# Shaping a minibinder against a lipoyl-binding domain

A lysine flanked by two methionines was the landmark of the binding site on this target, a lipoyl-binding domain-containing protein from Betaproteobacteria.

Target sequence: MAHFVASPAAHAGEEESEGGKLTAAMPGKVNAVLAKAGETVSKDAPLMVMEAMKMKHAINAPGDGTSSEIFYGVGDQVQEGAPLLTFEAAAV

Starting binder, 86 residues: SRAERELRRRLRRLQRLVDNFDPDGEPDDDGEARAQMIIRGLQDFLSAISRNPGVSDEIRERFRAARRKAHAKIEAFAERMERAAA

Modelled complex:
């Protein structure tokens, strides 16, 4: 039997309540990092400025919450789908 | 669910923005602003998905399709603007 699953840790995936991860919608370069780890922000607050397809755009907070981890810095090239930062939404 | 209904509504709006974007249209301020609006919409939708991990695979797949179309159109637009500036 090439594939067999007998794992007592099967419950770990869904129960690890990671807040939202903000990922890159398109390939681009980080132009500015405005969010600070642990900072509480309001919905639509700019968290990063990215340059994609030679156009700059802000990546905004999807709601009230806290940015907890930031994975890239100014000048870093990111691929589509790269995790940019972890965002924990406030209970609303 | 209410969250999925909201996401479907936003997805349709995003799809219309992408479908209506003409990368070969007149090179003006409106074209660049529309491209930026699409990019922001894609990014905002990804953020909404990350807060709603139970959203259906259908919504995820439709978003990926819209993103692929948007990427192709915006890249073509940017390349044309670069050639026009040369």

The binder's second and third helices faced that landmark, target Met53, Lys54 and Met55, and the nearby stretch from Thr23 to Met26. Each round changed the best design so far, called the parent. None of these binders was made or tested, so all structures and binding effects are predictions.

## Round 1: Leu46Gln/Glu79His

Once Leu46Gln/Glu79His was introduced, predicted binding became tighter. In helix 2, binder Leu46 had simply rested against target Ala25. Glutamine kept that contact and hydrogen-bonded to Thr23 and the Ala24 backbone, while binder His79 only grazed target Lys54. The new bonds offered a plausible explanation, although the changes were not separated. Both were carried forward.

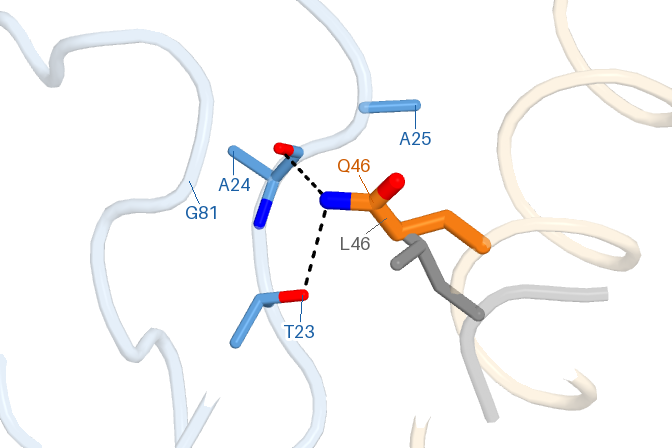
Leu46Gln, with the old side chain gray, the new one orange, and target Thr23, Ala24, Ala25 and Gly81 blue. In every panel, a dashed line is a polar contact in that particular model; the discussion ignores those that don't recur across predictions.

## Round 2: Arg67Lys/His71Phe

Bearing Arg67Lys/His71Phe, the binder was predicted to bind more strongly, and it became the parent. In helix 3, lysine preserved arginine's bond to the target's Ala25 backbone and its salt bridge with Glu80. Phenylalanine, like histidine, lay against target Met26 and Met53. A nonpolar ring may have suited those methionines better, but either change could have contributed.

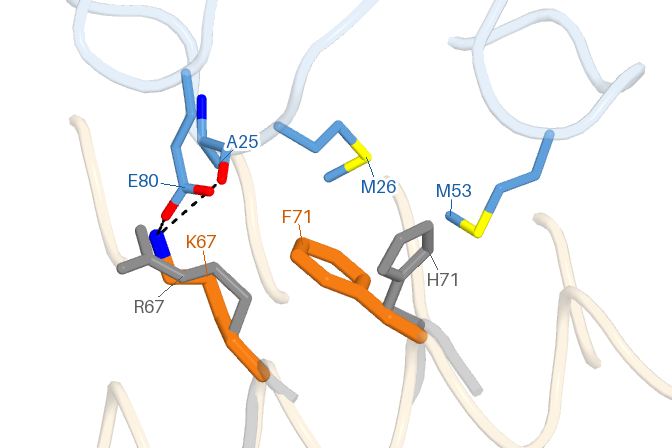
Arg67Lys/His71Phe beside target Ala25, Met26, Met53 and Glu80.

## Round 3: Ser50Asp

Compared with the parent, the binder carrying Ser50Asp showed a gain in computed affinity. Serine in helix 2 had only brushed target Lys21 and Thr23. Aspartate settled against Leu22 and Thr23 and hydrogen-bonded to both the backbone and side chain of Thr23, probably because its carboxylate reached farther than the hydroxyl. The change was kept.

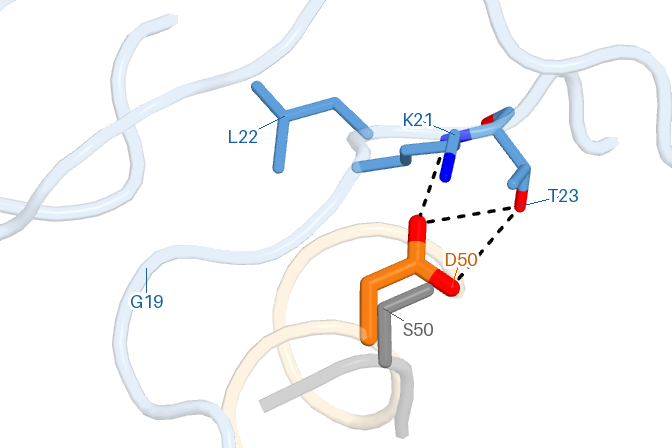
Ser50Asp with target Gly19, Lys21, Leu22 and Thr23.

## Round 4: Gln46Thr

The Gln46Thr variant was expected to bind about as well as the parent. Threonine still touched target Ala25 but lost the hydrogen bond to Thr23, suggesting that this bond mattered little by this stage. The parent retained glutamine.

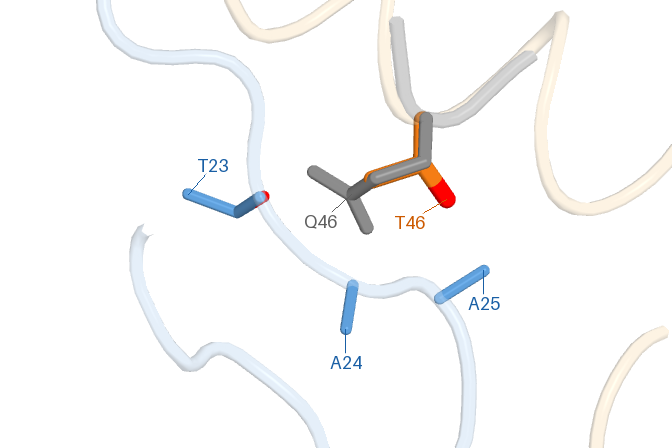
Gln46Thr near target Thr23, Ala24 and Ala25.

## Round 5: Ile39Met

In the predictions, the Ile39Met variant seemed to bind more strongly than the parent. Isoleucine in helix 2 had nestled among target Met26, Met53, Met55 and His57. Methionine kept those neighbours and also reached Ala52, so its longer, flexible chain probably fitted this largely nonpolar patch better. It was carried forward.

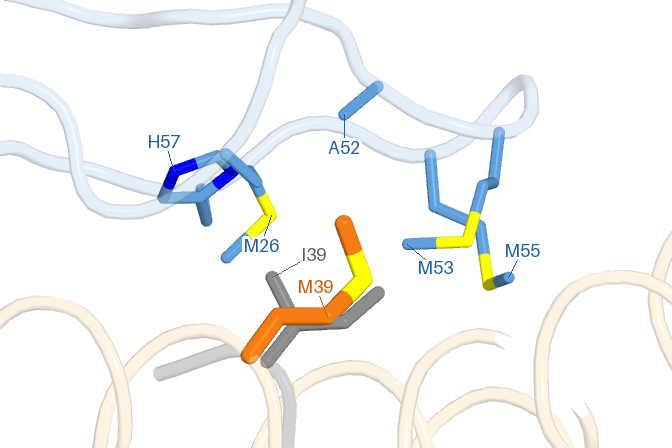
Ile39Met among target Met26, Ala52, Met53, Met55 and His57.

## Round 6: Glu75Ser

The binder bearing Glu75Ser was predicted to stick far worse than the parent and was dropped. Glutamate in helix 3 had leaned on target Met53, which a short serine might not reach. However, the variant could not be placed reliably on the target, so the cause remained uncertain.

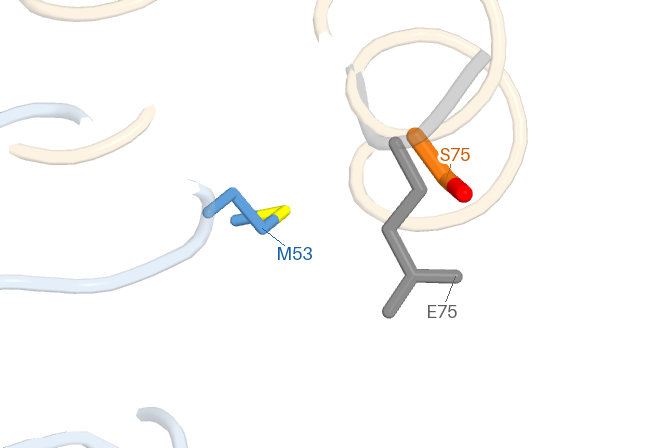
Glu75Ser near target Met53, with the variant overlaid on the parent's pose.

## Round 7: Gln43Leu/Asp50Glu

With Gln43Leu/Asp50Glu introduced, modelled binding became far weaker. In helix 2, binder Gln43 had hydrogen-bonded to the backbone of target Thr23 and Ala25. Leucine, whose side chain cannot form such bonds, kept only the contact with Ile59. Glutamate retained aspartate's charge but lost its bonds to Thr23, and binder Arg51 and Lys67 also lost their bonds to the target backbone. Disruption of this polar network was the likely cause, and neither change was kept.

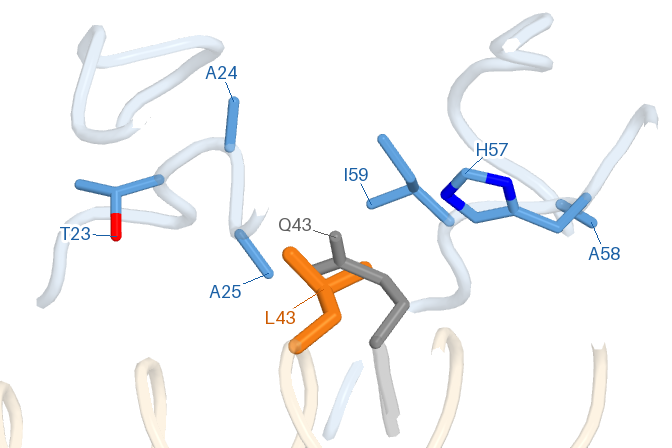
Gln43Leu with target Thr23, Ala24, Ala25, His57, Ala58 and Ile59.

## Round 8: Glu32Arg/Ser47Phe/Gly54Ala/Met81Leu

Carrying Glu32Arg/Ser47Phe/Gly54Ala/Met81Leu, the binder was computed to bind more strongly. Binder Ser47 had scarcely reached target Leu22 and Pro62, whereas phenylalanine packed against both, plus Ile59 and Leu84. Binder Arg32 met target Met55 more fully than glutamate had, while binder Ala54 and Leu81 made no lasting contact. Covering the hydrophobic patch was an attractive explanation, but no change was isolated. All four entered the parent.

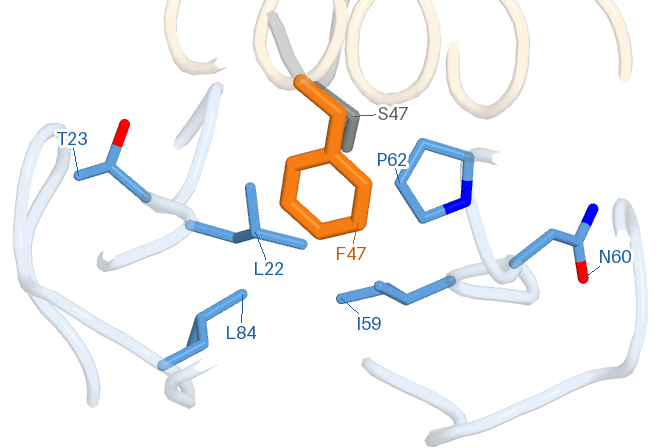
Ser47Phe with target residues including Leu22, Ile59, Pro62 and Leu84.

## Round 9: Asn20Asp

Relative to the parent, Asn20Asp brought essentially no change in predicted affinity and was not adopted. Neither residue at this helix 1 position steadily touched the target, so the added charge was probably too distant to matter.

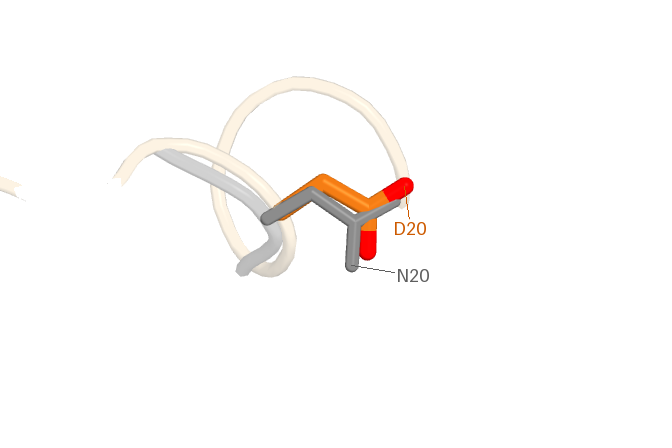
Asn20Asp, with no target residue near enough to draw.

## Round 10: Leu11Val

The Leu11Val variant was expected to bind about as avidly as the parent, which stayed in place. This helix 1 position also lay away from the interface before and after. Elsewhere, binder Glu75 picked up a contact with target Met53, without evident benefit.

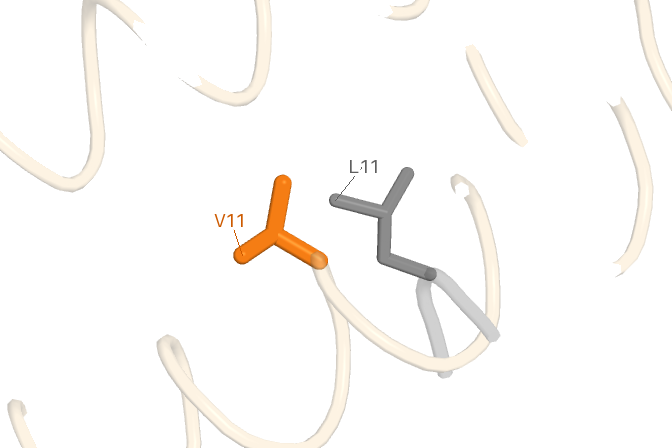
Leu11Val, with no target residue close enough to appear.

## Round 11: Gln43Leu/Phe71Lys

As modelled, the Gln43Leu/Phe71Lys variant seemed to bind far less strongly than the parent and was set aside. Leucine again gave up the backbone bonds to target Thr23 and Ala25. Binder Lys71 still touched target Met53, but positions 71 and 39 both lost Met26. Missing hydrogen bonds and a charge beside the methionines could each have been costly.

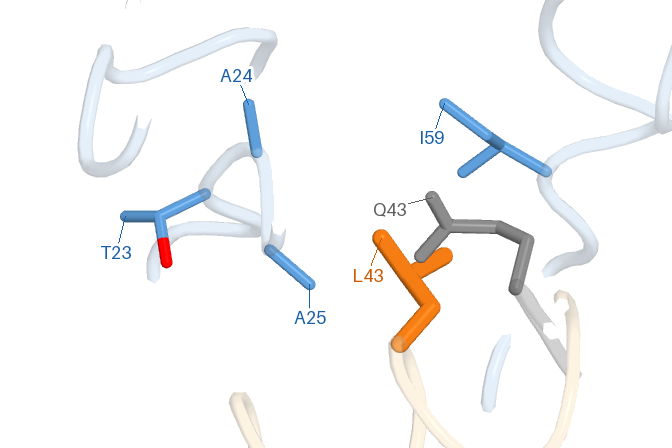
Gln43Leu beside target Thr23, Ala24, Ala25 and Ile59.

## Round 12: Arg51Leu/Phe63Tyr

The binder bearing Arg51Leu/Phe63Tyr was predicted to stick about as well as the parent. In helix 2, leucine lost arginine's bond to the target's Pro62 backbone but still touched that proline and added Leu22, perhaps an even trade. Binder Tyr63 came just within reach of target Ala25. The parent was unchanged.

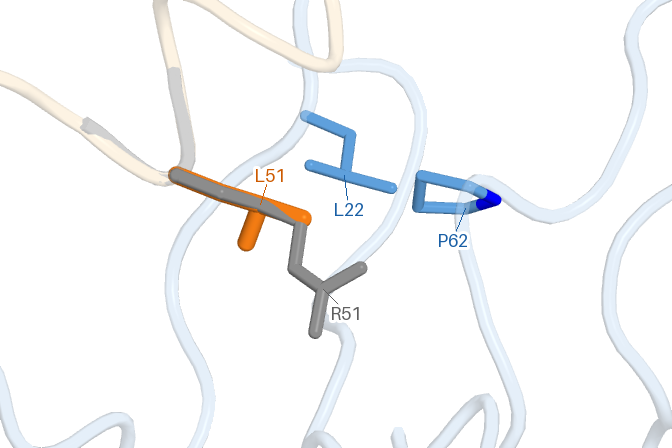
Arg51Leu near target Leu22 and Pro62, with the parent overlaid on the new pose.

## Round 13: Arg51Trp/Ile74Met

Once Arg51Trp/Ile74Met was introduced, computed binding weakened. Tryptophan spread across target Pro62, Phe87 and Ala89 but lacked arginine's backbone bond. Binder Met74 touched target Met53 as isoleucine had, while binder Phe71 lost that contact. The added packing apparently failed to offset the losses, and the pair was discarded.

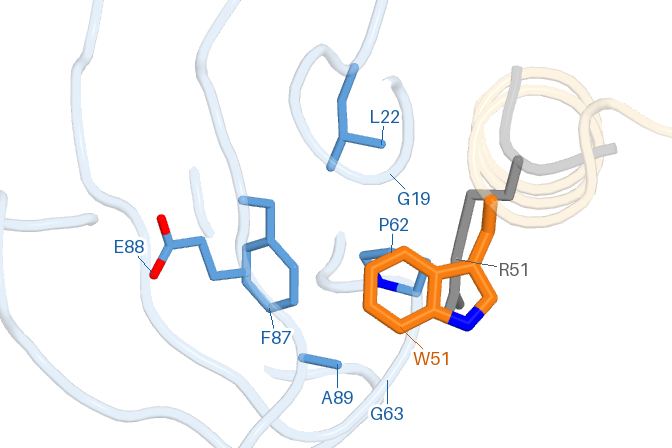
Arg51Trp with target residues including Pro62, Phe87 and Ala89.

## Round 14: Gln46Glu/Lys67Ile

Bearing Gln46Glu/Lys67Ile, the binder was predicted to bind far less strongly. Glutamate preserved glutamine's contacts with target Thr23 and Ala25, but isoleucine lost lysine's Ala25 backbone bond and Glu80 salt bridge. Adding an acid while removing a nearby positive charge may have compounded the loss. Neither change was kept.

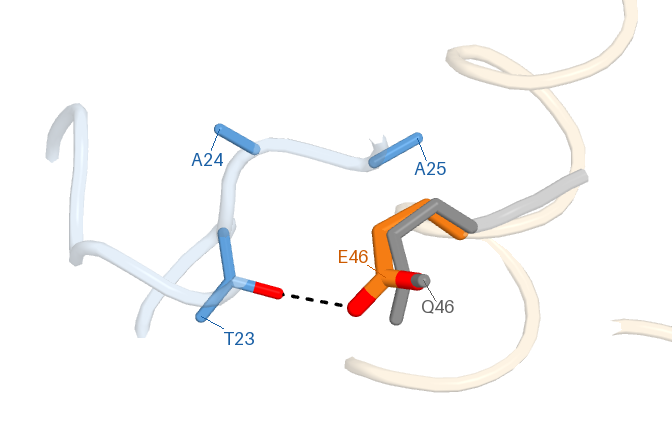
Gln46Glu next to target Thr23, Ala24 and Ala25.

## Round 15: Gln43Val/Phe47Tyr

Against the parent, the binder carrying Gln43Val/Phe47Tyr showed a large loss of predicted affinity and was dropped. Valine touched target Ala25 and Ile59 but made no backbone bonds. Tyrosine kept Leu22 and Pro62 and gained Gly20, while losing Ile59 and Leu84. Binder Gln46 also lost its contacts, so polar and nonpolar losses probably both contributed.

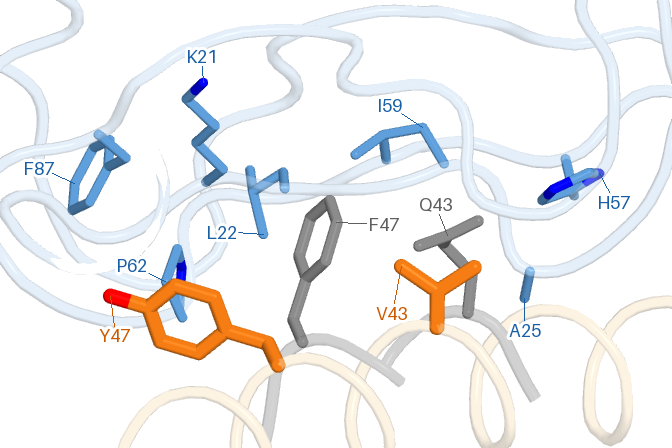
Gln43Val/Phe47Tyr with target residues including Leu22, Ala25, Ile59 and Pro62.

## Round 16: Lys67Leu

The Lys67Leu variant was expected to bind less avidly than the parent. Leucine still rested on target Ala25 but could neither bond to its backbone nor pair with Glu80, and binder Phe71 shifted from target Met26 to Pro27. This single change supported the value of a positively charged donor here, and lysine stayed.

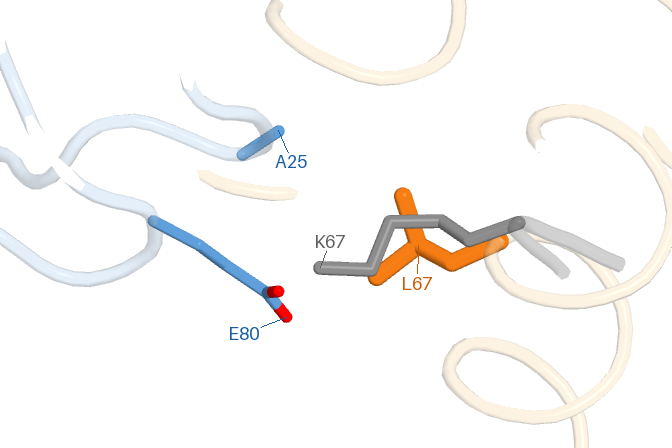
Lys67Leu beside target Ala25 and Glu80.

## Round 17: Ala35Ile/Asp50Thr

In the predictions, the Ala35Ile/Asp50Thr variant appeared to bind far less strongly than the parent and was not kept. Isoleucine touched target Met55 as alanine had, but binder Gln36 lost Met55 and binder Met39 lost Met53. Threonine bonded to the target's Thr23 side chain without aspartate's backbone bond or packing. Crowding near the methionines, a poorer fit at Thr23, or both may have been responsible.

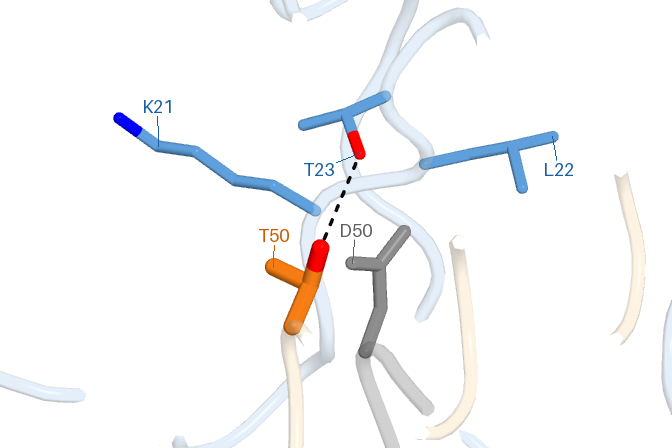
Asp50Thr with target Lys21, Leu22 and Thr23.

## The resulting design

The best design emerged from round 8 and was predicted to bind far better than the start, with a confidently modelled interface. It carried Glu32Arg/Ile39Met/Leu46Gln/Ser47Phe/Ser50Asp in helix 2, Gly54Ala in a loop, and Arg67Lys/His71Phe/Glu79His/Met81Leu in helix 3.

Final sequence: SRAERELRRRLRRLQRLVDNFDPDGEPDDDGRARAQMIMRGLQDFQFAIDRNPAVSDEIRERFRAAKRKAFAKIEAFAHRLERAAA

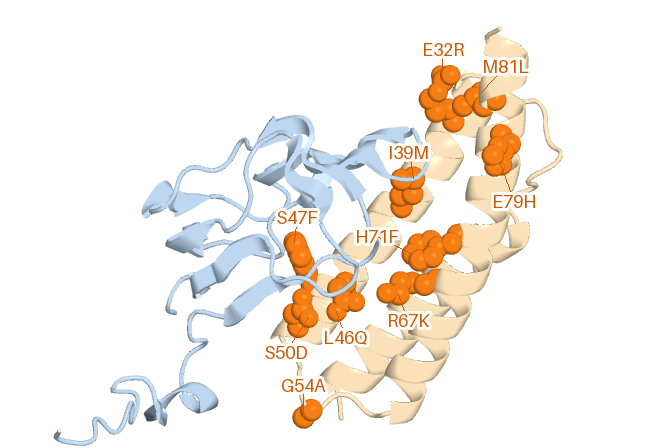
The final complex, with the target pale blue, the binder pale orange, and side chains that differ from the start as orange spheres.

## What this target wants from a binder

The predictions favored polar side chains along the target's exposed backbone from Thr23 to Ala25: glutamine at binder position 43, aspartate at 50, and a positive donor such as lysine at 67, which also paired with target Glu80. Every variant with an aliphatic residue at 43 or 67, or a replacement for Asp50, fared worse, although only Lys67Leu was tried alone.

On either side, they favored nonpolar packing. Binder Met39 and Phe71 met the target's methionine cluster, while binder Phe47 covered target Leu22, Ile59, Pro62 and Leu84. The evidence was clearest for Met39, because both rings arrived alongside other changes. The landmark Lys54 paired with binder Glu82 in both the starting and final designs, but that position was never varied.

The helix 1 changes, threonine at 46 and leucine at 51 were tolerated, whereas serine at 75 was strongly disfavored for unclear reasons. Above all, the predictions argued against replacing the partners of the Thr23 and Ala25 backbone with greasy side chains.